Mutating a nanobody against a DUF6471 domain-containing protein

Target, a DUF6471 domain-containing protein from Paraburkholderia caribensis: MTKTSSSGNSSEYELTARLLLKKQLLEHKITYKELSARLARKGIQESPRTIAQKLMRGRFQMAFFLQCMRAIGVEKVTLQCVPIEEEEDGELVENQ

Starting nanobody, numbered sequentially along the chain: EVQLVESGGGLVQAGGSLRLSCVASGITSSKYFLAWYRQPPGNERDWVATILRRIPIYADSVKGRFTVSRDNAKNTLYLQMNSLEPEDTATYYCWDEFNKIWGQGTLVTVSS

In silico complex, binder last:
């Protein structure tokens, strides 16, 4: 079974990863251009367009995430991971 | 053309609650990305919350007090604000990341 078609429907994991990185950029008011510049100063070549594409897909490596955190000055981050589904898949939220 | 209209702002005492709405019109695709920002008097516009599909994410300053949600049938983004504090006083804006469009804003004033 292959899930490499990548046509439009990002998995919940990819969406969560995308939002986790985007949250840090939004909190620190860092644009993709500024992030690109900061990464370049640390020897990491990522264009603003490539950064935007990585965020749109949510498939960037964890190492890239850590490079971004160092570039914006974040030493510790709390991650809101995908919820654990052991608690009843059909009854996680009462409101629909 | 996409238009965003916020509503629900007003004057509320500290500890109170408000629910903001942002109605998006002219959207013909499920690829819109709506978010809430706020601009305190005399300050820059700050990000508040974003929801993508059904996954919300919040600025640390509002986490646990604010809840973002949306109703795709009505193309409406909501912001439920609880335990409001005077520092939450701001004009709240809806933002469409895909179309790069701001709404007109709705003023929230939290008095002590």
């Amino acid at each position: 079974m292959t899930k490499t078609s990548s046509s439009g429907n990002s998995s919940e994991y990819e969406l969560t990863a995308r939002l986790l990185l985007k949250k840090q950029l939004l909190e620190h008011k860092i644009t993709y251009k500024e992030l690109s510049a900061r990464l370049a100063r640390k020897g990491i070549q990522e264009s603003p367009r490539t950064i935007a594409q990585k965020l749109m897909r949510g498939r960037f490596q964890m190492a890239f995430f850590l490079q971004c955190m160092r570039a914006i000055g974040v030493e510790k981050v709390t991650l809101q991971c995908v919820p654990i589904e052991e608690e009843e898949d059909g009854e996680l939220v009462e409101n629909q | 053309e996409v238009q965003l209209v916020e509503s629900g702002g007003g004057l509320v005492q500290a500890g109170g609650s408000l629910r903001l709405s942002c109605v998006a019109s002219g959207i013909t695709s499920s690829k819109y990305f709506l978010a809430w920002y706020r601009q305190p008097p005399g300050n820059e516009r700050d990000w508040v919350a974003t929801i993508l599909r059904r996954i919300p994410i919040y600025a640390d300053s509002v986490k646990g007090r604010f809840t973002v949600s949306r109703d795709n049938a009505k193309n409406t983004l909501y912001l439920q604000m609880n335990s409001l504090e005077p520092e939450d006083t701001a004009t709240y804006y809806c933002w469409d990341e895909f179309n790069k469009i701001w709404g007109q804003g709705t003023l929230v004033t939290v008095s002590s």

All structures and outcomes below are computed predictions, and none has been tested by experiment.

1. With asparagine in place of Leu52 and threonine in place of Ile57, both in the binder's CDR2 loop, the predicted interface became far weaker than at the start. Leu52 had rested against the target's Leu15, Arg18 and Leu19, and Ile57 against its Leu19, Leu20 and Lys23. The variant could not be placed reliably. Polar side chains probably suited this leucine-rich helical surface poorly, though neither mutation was tested alone. Both were dropped.

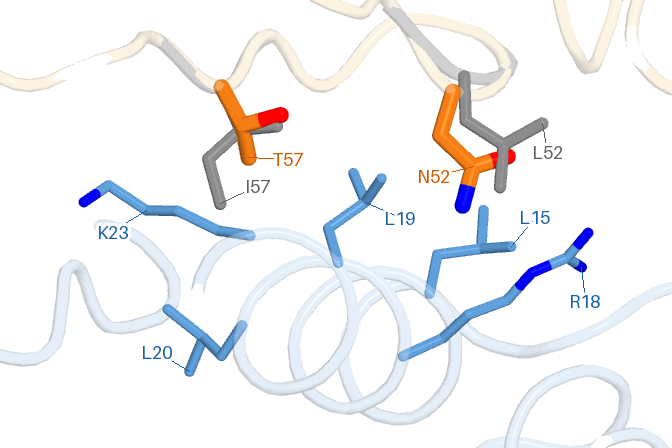
Asparagine in place of Leu52 and threonine in place of Ile57, overlaid on the earlier pose, with old side chains gray, new ones orange, and target Leu15, Arg18, Leu19, Leu20 and Lys23 blue. The close-ups each come from a single predicted structure, whose polar contacts are dashed; the description keeps to bonds found in a majority of the models.

2. Relative to the starting design, leucine in place of Ile55 in CDR2 greatly weakened the modelled association. Isoleucine had lain against the target's Glu12, Leu15 and Leu19, whereas the leucine variant found no convincing binding position. The two side chains are alike in size and hydrophobicity, so their different branching may have mattered. Isoleucine stayed.

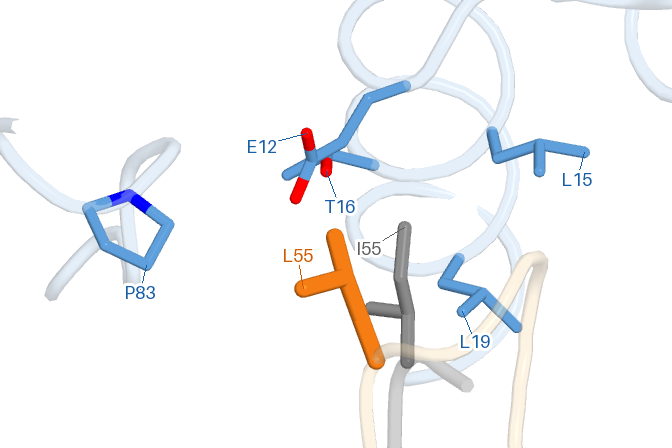
Leucine in place of Ile55, overlaid on the earlier pose, beside target Glu12, Leu15 and Leu19.

3. With lysine in place of Pro56 in CDR2, the target was predicted to be held more tightly. Neither residue made a lasting contact, but the binder's neighbouring Ile55 now reached target Thr16. Proline restricts the backbone, so removing it may have let the loop settle more closely. This became the best design so far.

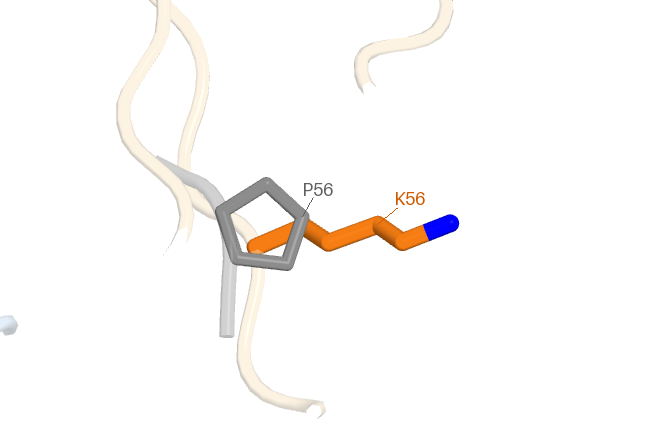
Lysine in place of Pro56, with no target residue near enough to be drawn.

4. When CDR2 took alanine in place of Thr50, glycine in place of Leu52 and glutamate in place of Tyr58, predicted binding suffered. Positions 50 and 58 only grazed the target before and after, while Leu52's packing against target Leu15, Arg18 and Leu19 dwindled to a light touch on the leucines. The binder shifted, gaining backbone hydrogen bonds to target Glu12 but giving up further packing on Leu15 and Leu19. Poorer coverage of those leucines was a plausible cause, though no mutation was isolated. None was kept.

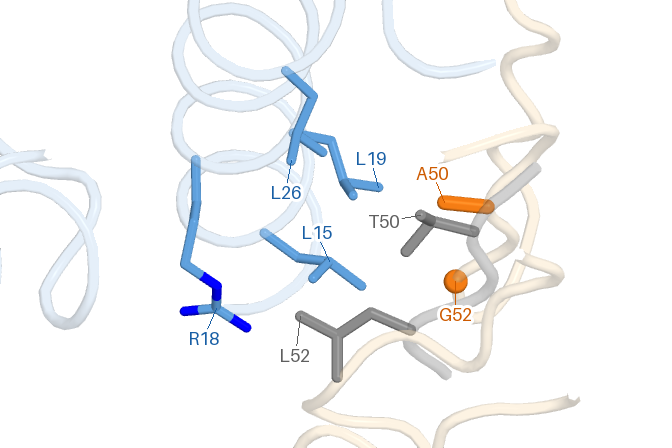
Glycine in place of Leu52 and alanine in place of Thr50, with target Leu15, Arg18, Leu19 and Leu26.

5. Putting phenylalanine in place of Ile57 made computed binding tighter. Isoleucine had covered the target's Leu19 and Lys23, and the larger ring extended that patch to Thr16, Leu20 and Gln80. As the binder repositioned, its Arg54 met target Pro83, its Lys56 formed a salt bridge with target Glu94, and its Tyr58 made a backbone hydrogen bond to target Lys23, although its Leu52 left target Leu19. The ring probably filled this surface better, and the design became the best so far.

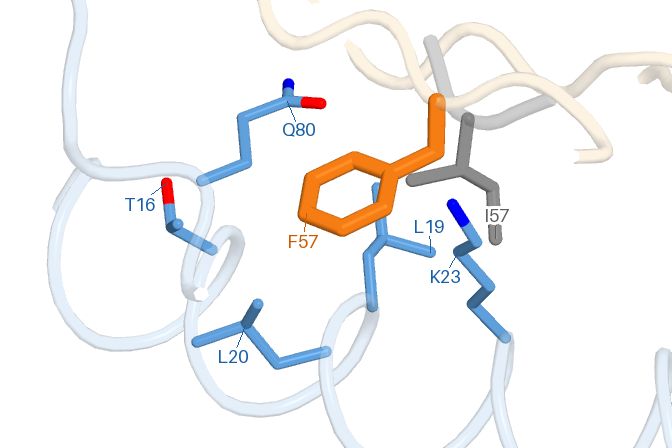
Phenylalanine in place of Ile57, among target Thr16, Leu19, Leu20, Lys23 and Gln80.

6. Between the best design so far and a CDR2 variant with leucine in place of Arg53 and histidine in place of Arg54, the better predicted binder was the former, by far. Arg53 had hydrogen-bonded to the backbone of target Ser10 and leaned on Leu15. Arg54 had paired with target Glu12, touched Pro83 and hydrogen-bonded to the backbone of Glu85. The variant had no dependable pose and was discarded. Arginine's reach and positive charge probably mattered at one or both positions.

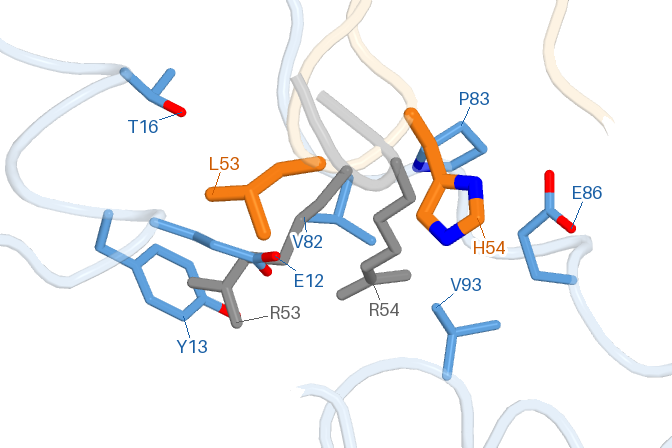
Leucine in place of Arg53 and histidine in place of Arg54, near target Glu12, Pro83 and Glu86.

7. With leucine in place of Ile55, now alongside Lys56 and Phe57, the predicted interface became far weaker. Isoleucine had fitted against the target's Glu12, Leu15 and Thr16, and the variant again lacked a trustworthy placement. The changes next to it in the loop had apparently not been enough to accommodate leucine, so isoleucine remained.

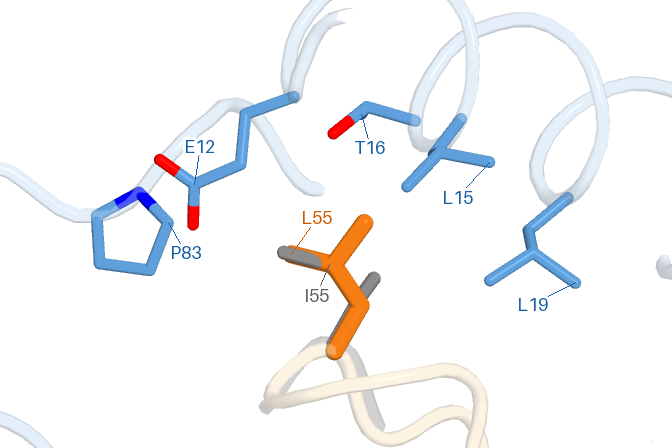
Leucine in place of Ile55, with target Glu12, Leu15, Thr16, Leu19 and Pro83.

8. Relative to the best design so far, valine in place of Ile55 sharply weakened the computed association. Valine touched the target's Thr16 and Leu19 but no longer Glu12 or Leu15, and the binder's Arg54 and Lys56 lost target Pro83 and Glu94, respectively. Valine keeps isoleucine's branch near the backbone but has one carbon fewer, which suggested that branching alone was not sufficient. It was not kept.

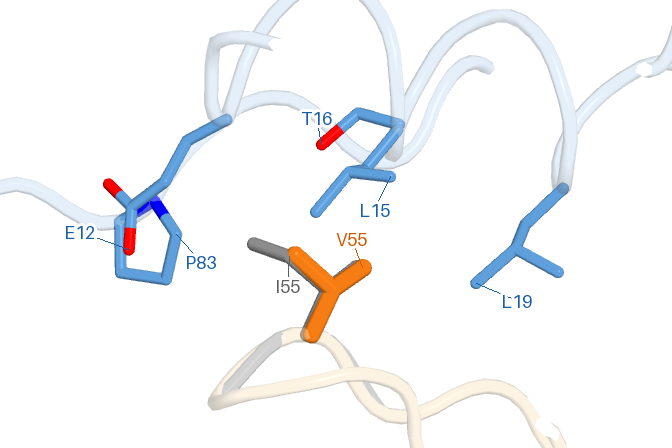
Valine in place of Ile55, beside target Glu12, Leu15, Thr16 and Leu19.

9. With leucine in place of Ser30 in CDR1, the target was expected to be held about equally tightly. Neither side chain engaged it consistently. Elsewhere, the binder's Phe33 met target Lys22, and its Lys56 lost the salt bridge to target Glu94. These changes may have been minor or may have cancelled. Serine stayed.

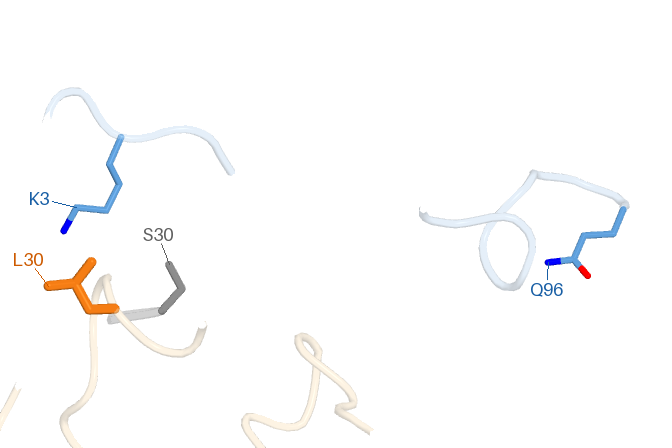
Leucine in place of Ser30, with target Lys3 and Gln96.

10. With tyrosine in place of Lys56, predicted binding suffered badly. The backbone hydrogen bond to target Gln80 survived, but the salt bridge to Glu94 did not. The binder moved, and despite new contacts with target Arg18 and Glu27, its Arg53 lost target Ser10 and Leu15 and its Arg54 stopped packing against target Glu12. Design 9 had lost the same salt bridge without harm, so disturbance of the loop by the bulky ring seemed the likelier cause. Lysine was retained.

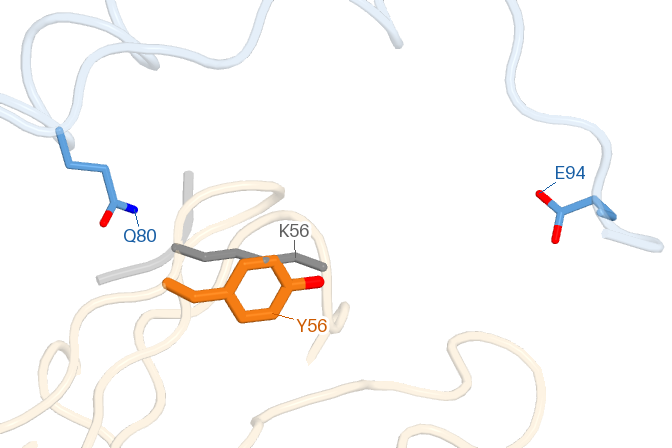
Tyrosine in place of Lys56, with target Gln80 and Glu94.

11. Putting aspartate in place of Ser30 and isoleucine in place of Phe57 made modelled binding weaker. Position 30 still had no stable partner, while position 57 shrank back to the target's Leu19 and Lys23, giving up Thr16, Leu20 and Gln80. The pose changed, and the binder's Arg54 and Lys56 lost their hold on target Pro83, Gln80 and Glu94. This largely reversed design 5, which pointed to the missing ring. Both mutations were dropped.

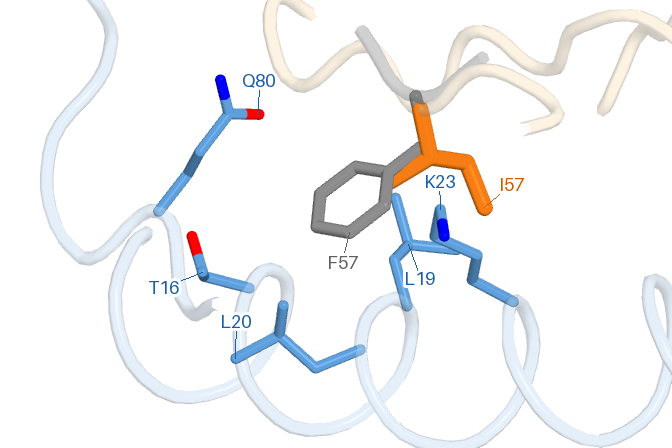
Isoleucine in place of Phe57, among target Thr16, Leu19, Leu20, Lys23 and Gln80.

12. Between the best design so far and a variant with phenylalanine in place of Ile55, the former was much the better predicted binder. Isoleucine's fit against target Glu12, Leu15 and Thr16 gave way to an uncertain placement of the whole binder. The ring may have been too large for this site, and it was not adopted.

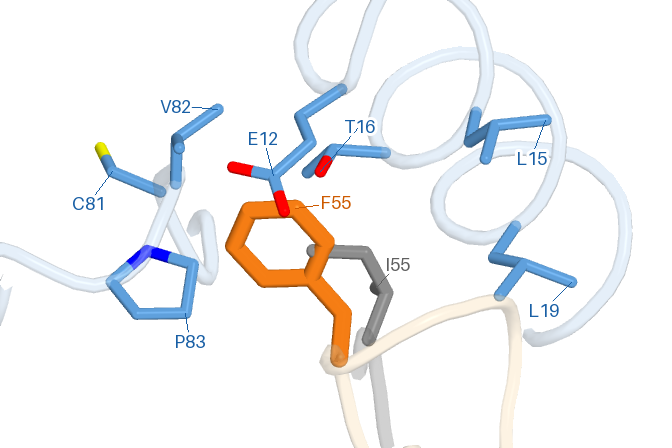
Phenylalanine in place of Ile55, overlaid on the earlier pose, near target Glu12, Leu15, Thr16 and Pro83.

13. With aspartate in place of Lys31 in CDR1, leucine in place of Ile55 and glutamate in place of Phe98 in CDR3, the predicted interface became stronger. Positions 31 and 98, previously unengaged, now held the target's N-terminal loop. Asp31 made backbone hydrogen bonds to its Ser5 and Ser7 and touched Gly8, while Glu98 lay against its Ser5 and hydrogen-bonded to Ser6. In the shifted pose, Leu55 kept isoleucine's partners and added target Leu19 and Pro83. Leucine alone had fared very poorly twice, so one or both acidic mutations probably made it acceptable. All three were carried forward.

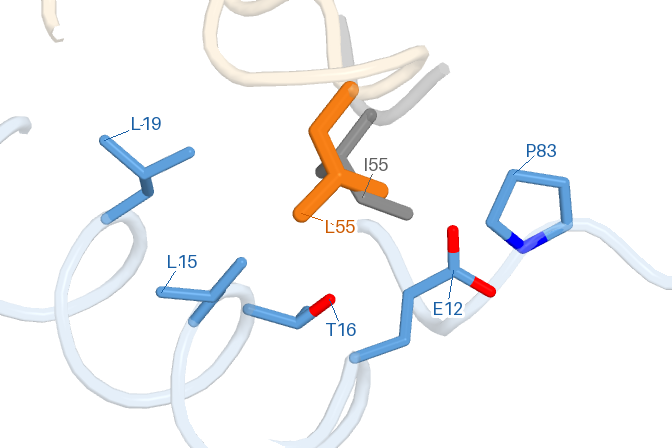
Leucine in place of Ile55, among target Glu12, Leu15, Thr16, Leu19 and Pro83.

14. Relative to that new best design, isoleucine in place of Thr28 and glutamate in place of Phe33, both in CDR1, strengthened the predicted association. Position 28 lost only a glancing contact with target Lys3. Phe33 had lain against the target's Arg18, Leu19 and Lys22, whereas Glu33 formed salt bridges with Arg18 and Lys22 and still rested against the latter. Charge pairing was the likeliest explanation, although the mutations were not separated. This became the best design so far.

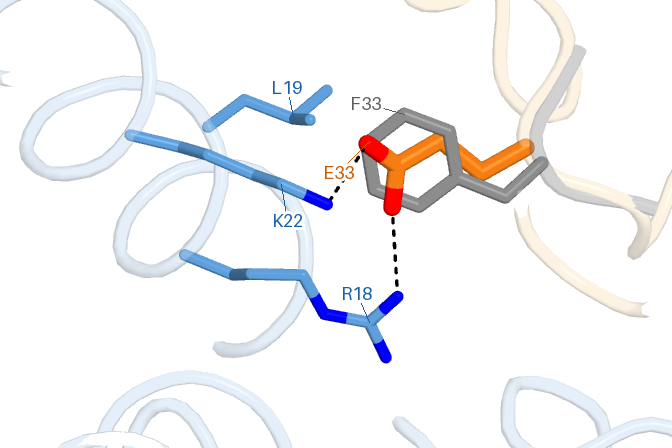
Glutamate in place of Phe33, beside target Arg18, Leu19 and Lys22.

15. With isoleucine in place of Tyr32 in CDR1, the target was predicted to be held about as tightly as before. Tyrosine's contact with target Ser5 disappeared, as did the packing of the binder's Asp31 and Glu33 against target Ser7 and Lys22, respectively. Those contacts apparently contributed little. With nothing gained, tyrosine stayed.

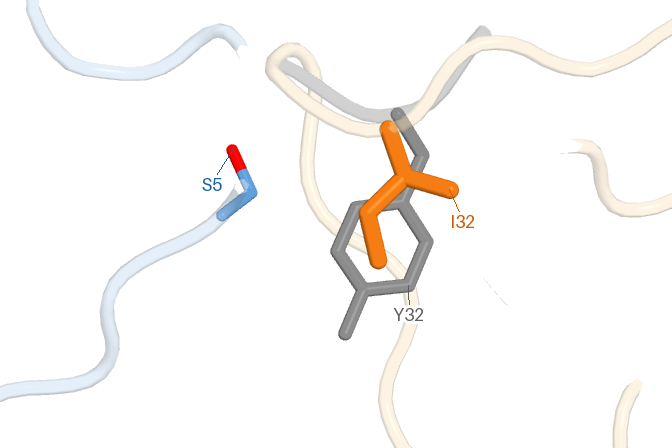
Isoleucine in place of Tyr32, with target Ser5.

16. With histidine in place of Ser30 in CDR1 and glutamate in place of Asn99 in CDR3, computed binding was essentially unaffected. Neither original residue had a persistent contact. His30 merely brushed target Asn95 and Glu99 found no partner, consistent with both lying outside the main interface. Neither was kept.

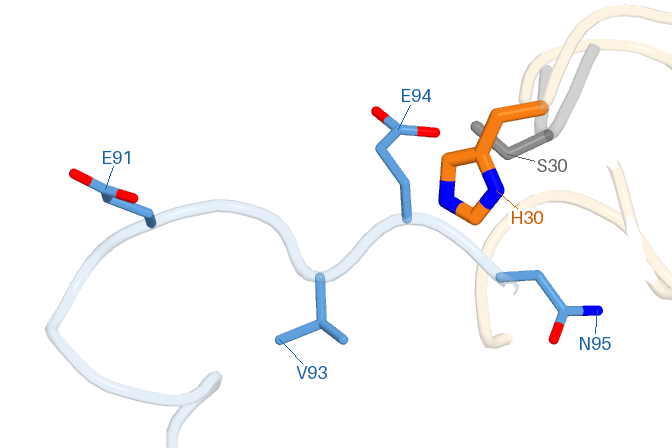
Histidine in place of Ser30, with target Glu91, Val93, Glu94 and Asn95.

17. Putting lysine in place of Leu55 made predicted binding far weaker. Lysine lost target Pro83 but kept leucine's other partners, adding a salt bridge to Glu12 and a hydrogen bond to Thr16. The binder's Arg53 also paired with target Glu12, while its Arg54 lost that residue and its Trp47 lost target Glu27. The new polar contacts probably could not repay placing a charge among leucines and displacing Arg54. Leucine was retained.

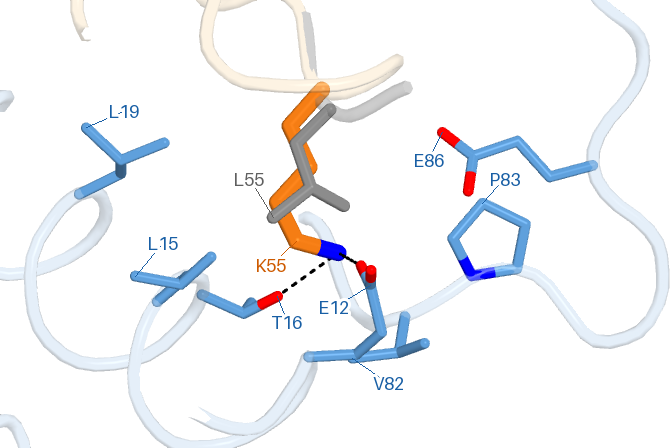
Lysine in place of Leu55, among target Glu12, Leu15, Thr16, Leu19 and Pro83.

18. Between the best design so far and a variant with glutamine in place of Lys56, neither was clearly the better predicted binder. Both residues made the backbone hydrogen bond to target Gln80, and the salt bridge to Glu94 had already gone in design 13. A flexible polar side chain therefore seemed sufficient here, even without a charge. Lysine stayed.

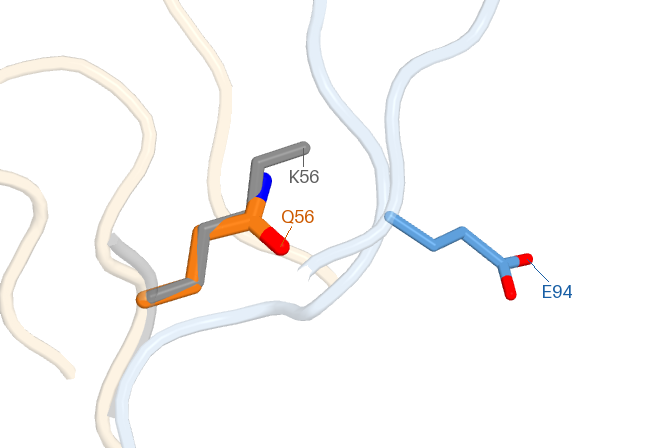
Glutamine in place of Lys56, with target Glu94.

19. With aspartate in place of Glu98, the modelled interface became neither appreciably stronger nor weaker. The shorter acid kept the hydrogen bonds to target Ser6 but no longer lay against Ser5. The binder's Arg53 gained a hydrogen bond to the backbone of target Gly8, and its Arg54 a salt bridge to target Glu87. Either acid seemed able to serve, and glutamate remained.

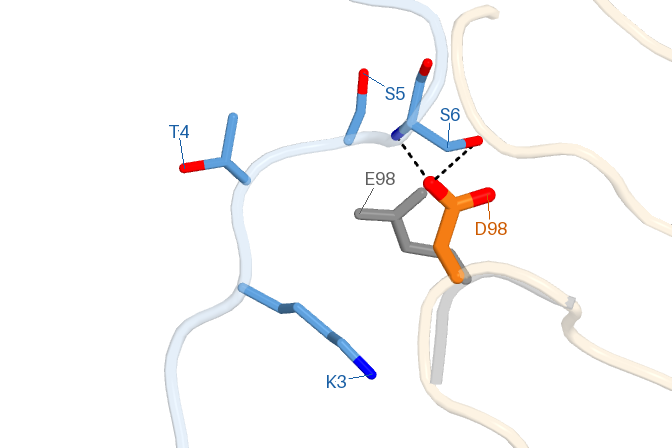
Aspartate in place of Glu98, beside target Lys3, Thr4, Ser5 and Ser6.

The best design overall was design 14, predicted to bind far better than the starting nanobody, with a confidently modelled interface. It carried Ile28, Asp31, Glu33, Leu55, Lys56, Phe57 and Glu98.

Final sequence: EVQLVESGGGLVQAGGSLRLSCVASGIISSDYELAWYRQPPGNERDWVATILRRLKFYADSVKGRFTVSRDNAKNTLYLQMNSLEPEDTATYYCWDEENKIWGQGTLVTVSS

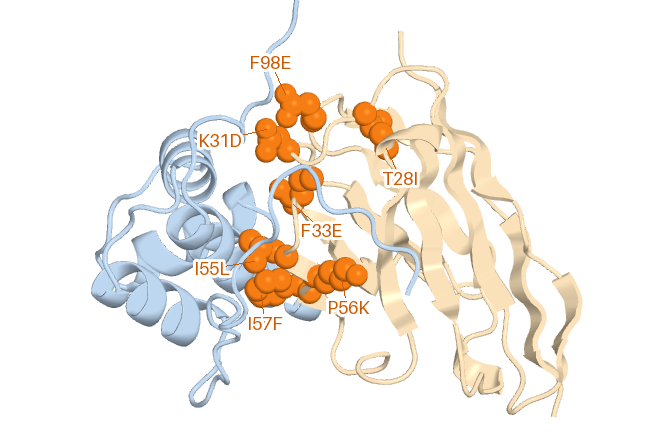
The whole final complex, with the target pale blue, the binder pale orange and the side chains that differ from the start as orange spheres.

For this target, the predictions favored a hydrophobic centre in CDR2, with Leu52, Leu55 and an aromatic ring at 57 covering the target's Leu15, Leu19 and Leu20. Position 55 was especially demanding: isoleucine suited the earlier designs, and leucine worked only when it arrived with Asp31 and Glu98. Beside this centre, the predictions favored keeping the arginine pair at 53 and 54, near target Ser10 and Glu12, and a flexible polar residue at 56.

Around the centre, the favored design placed an acid at 33 opposite target Arg18 and Lys22, and acids at 31 and 98 along the target's serine-rich loop, though each was introduced together with other mutations. The binder's Trp47 lay against target Lys23, Leu26 and Glu27, and its Asp46, Asp60 and Glu97 paired with target Lys29, Lys23 and Lys22, respectively, but these positions were never varied. The substitutions tried at 30, 32 and 99 offered no predicted gain.

The predictions argued against valine, phenylalanine or lysine at 55, proline or tyrosine at 56, and combinations that put small or polar residues at 52 and 57 or removed both arginines.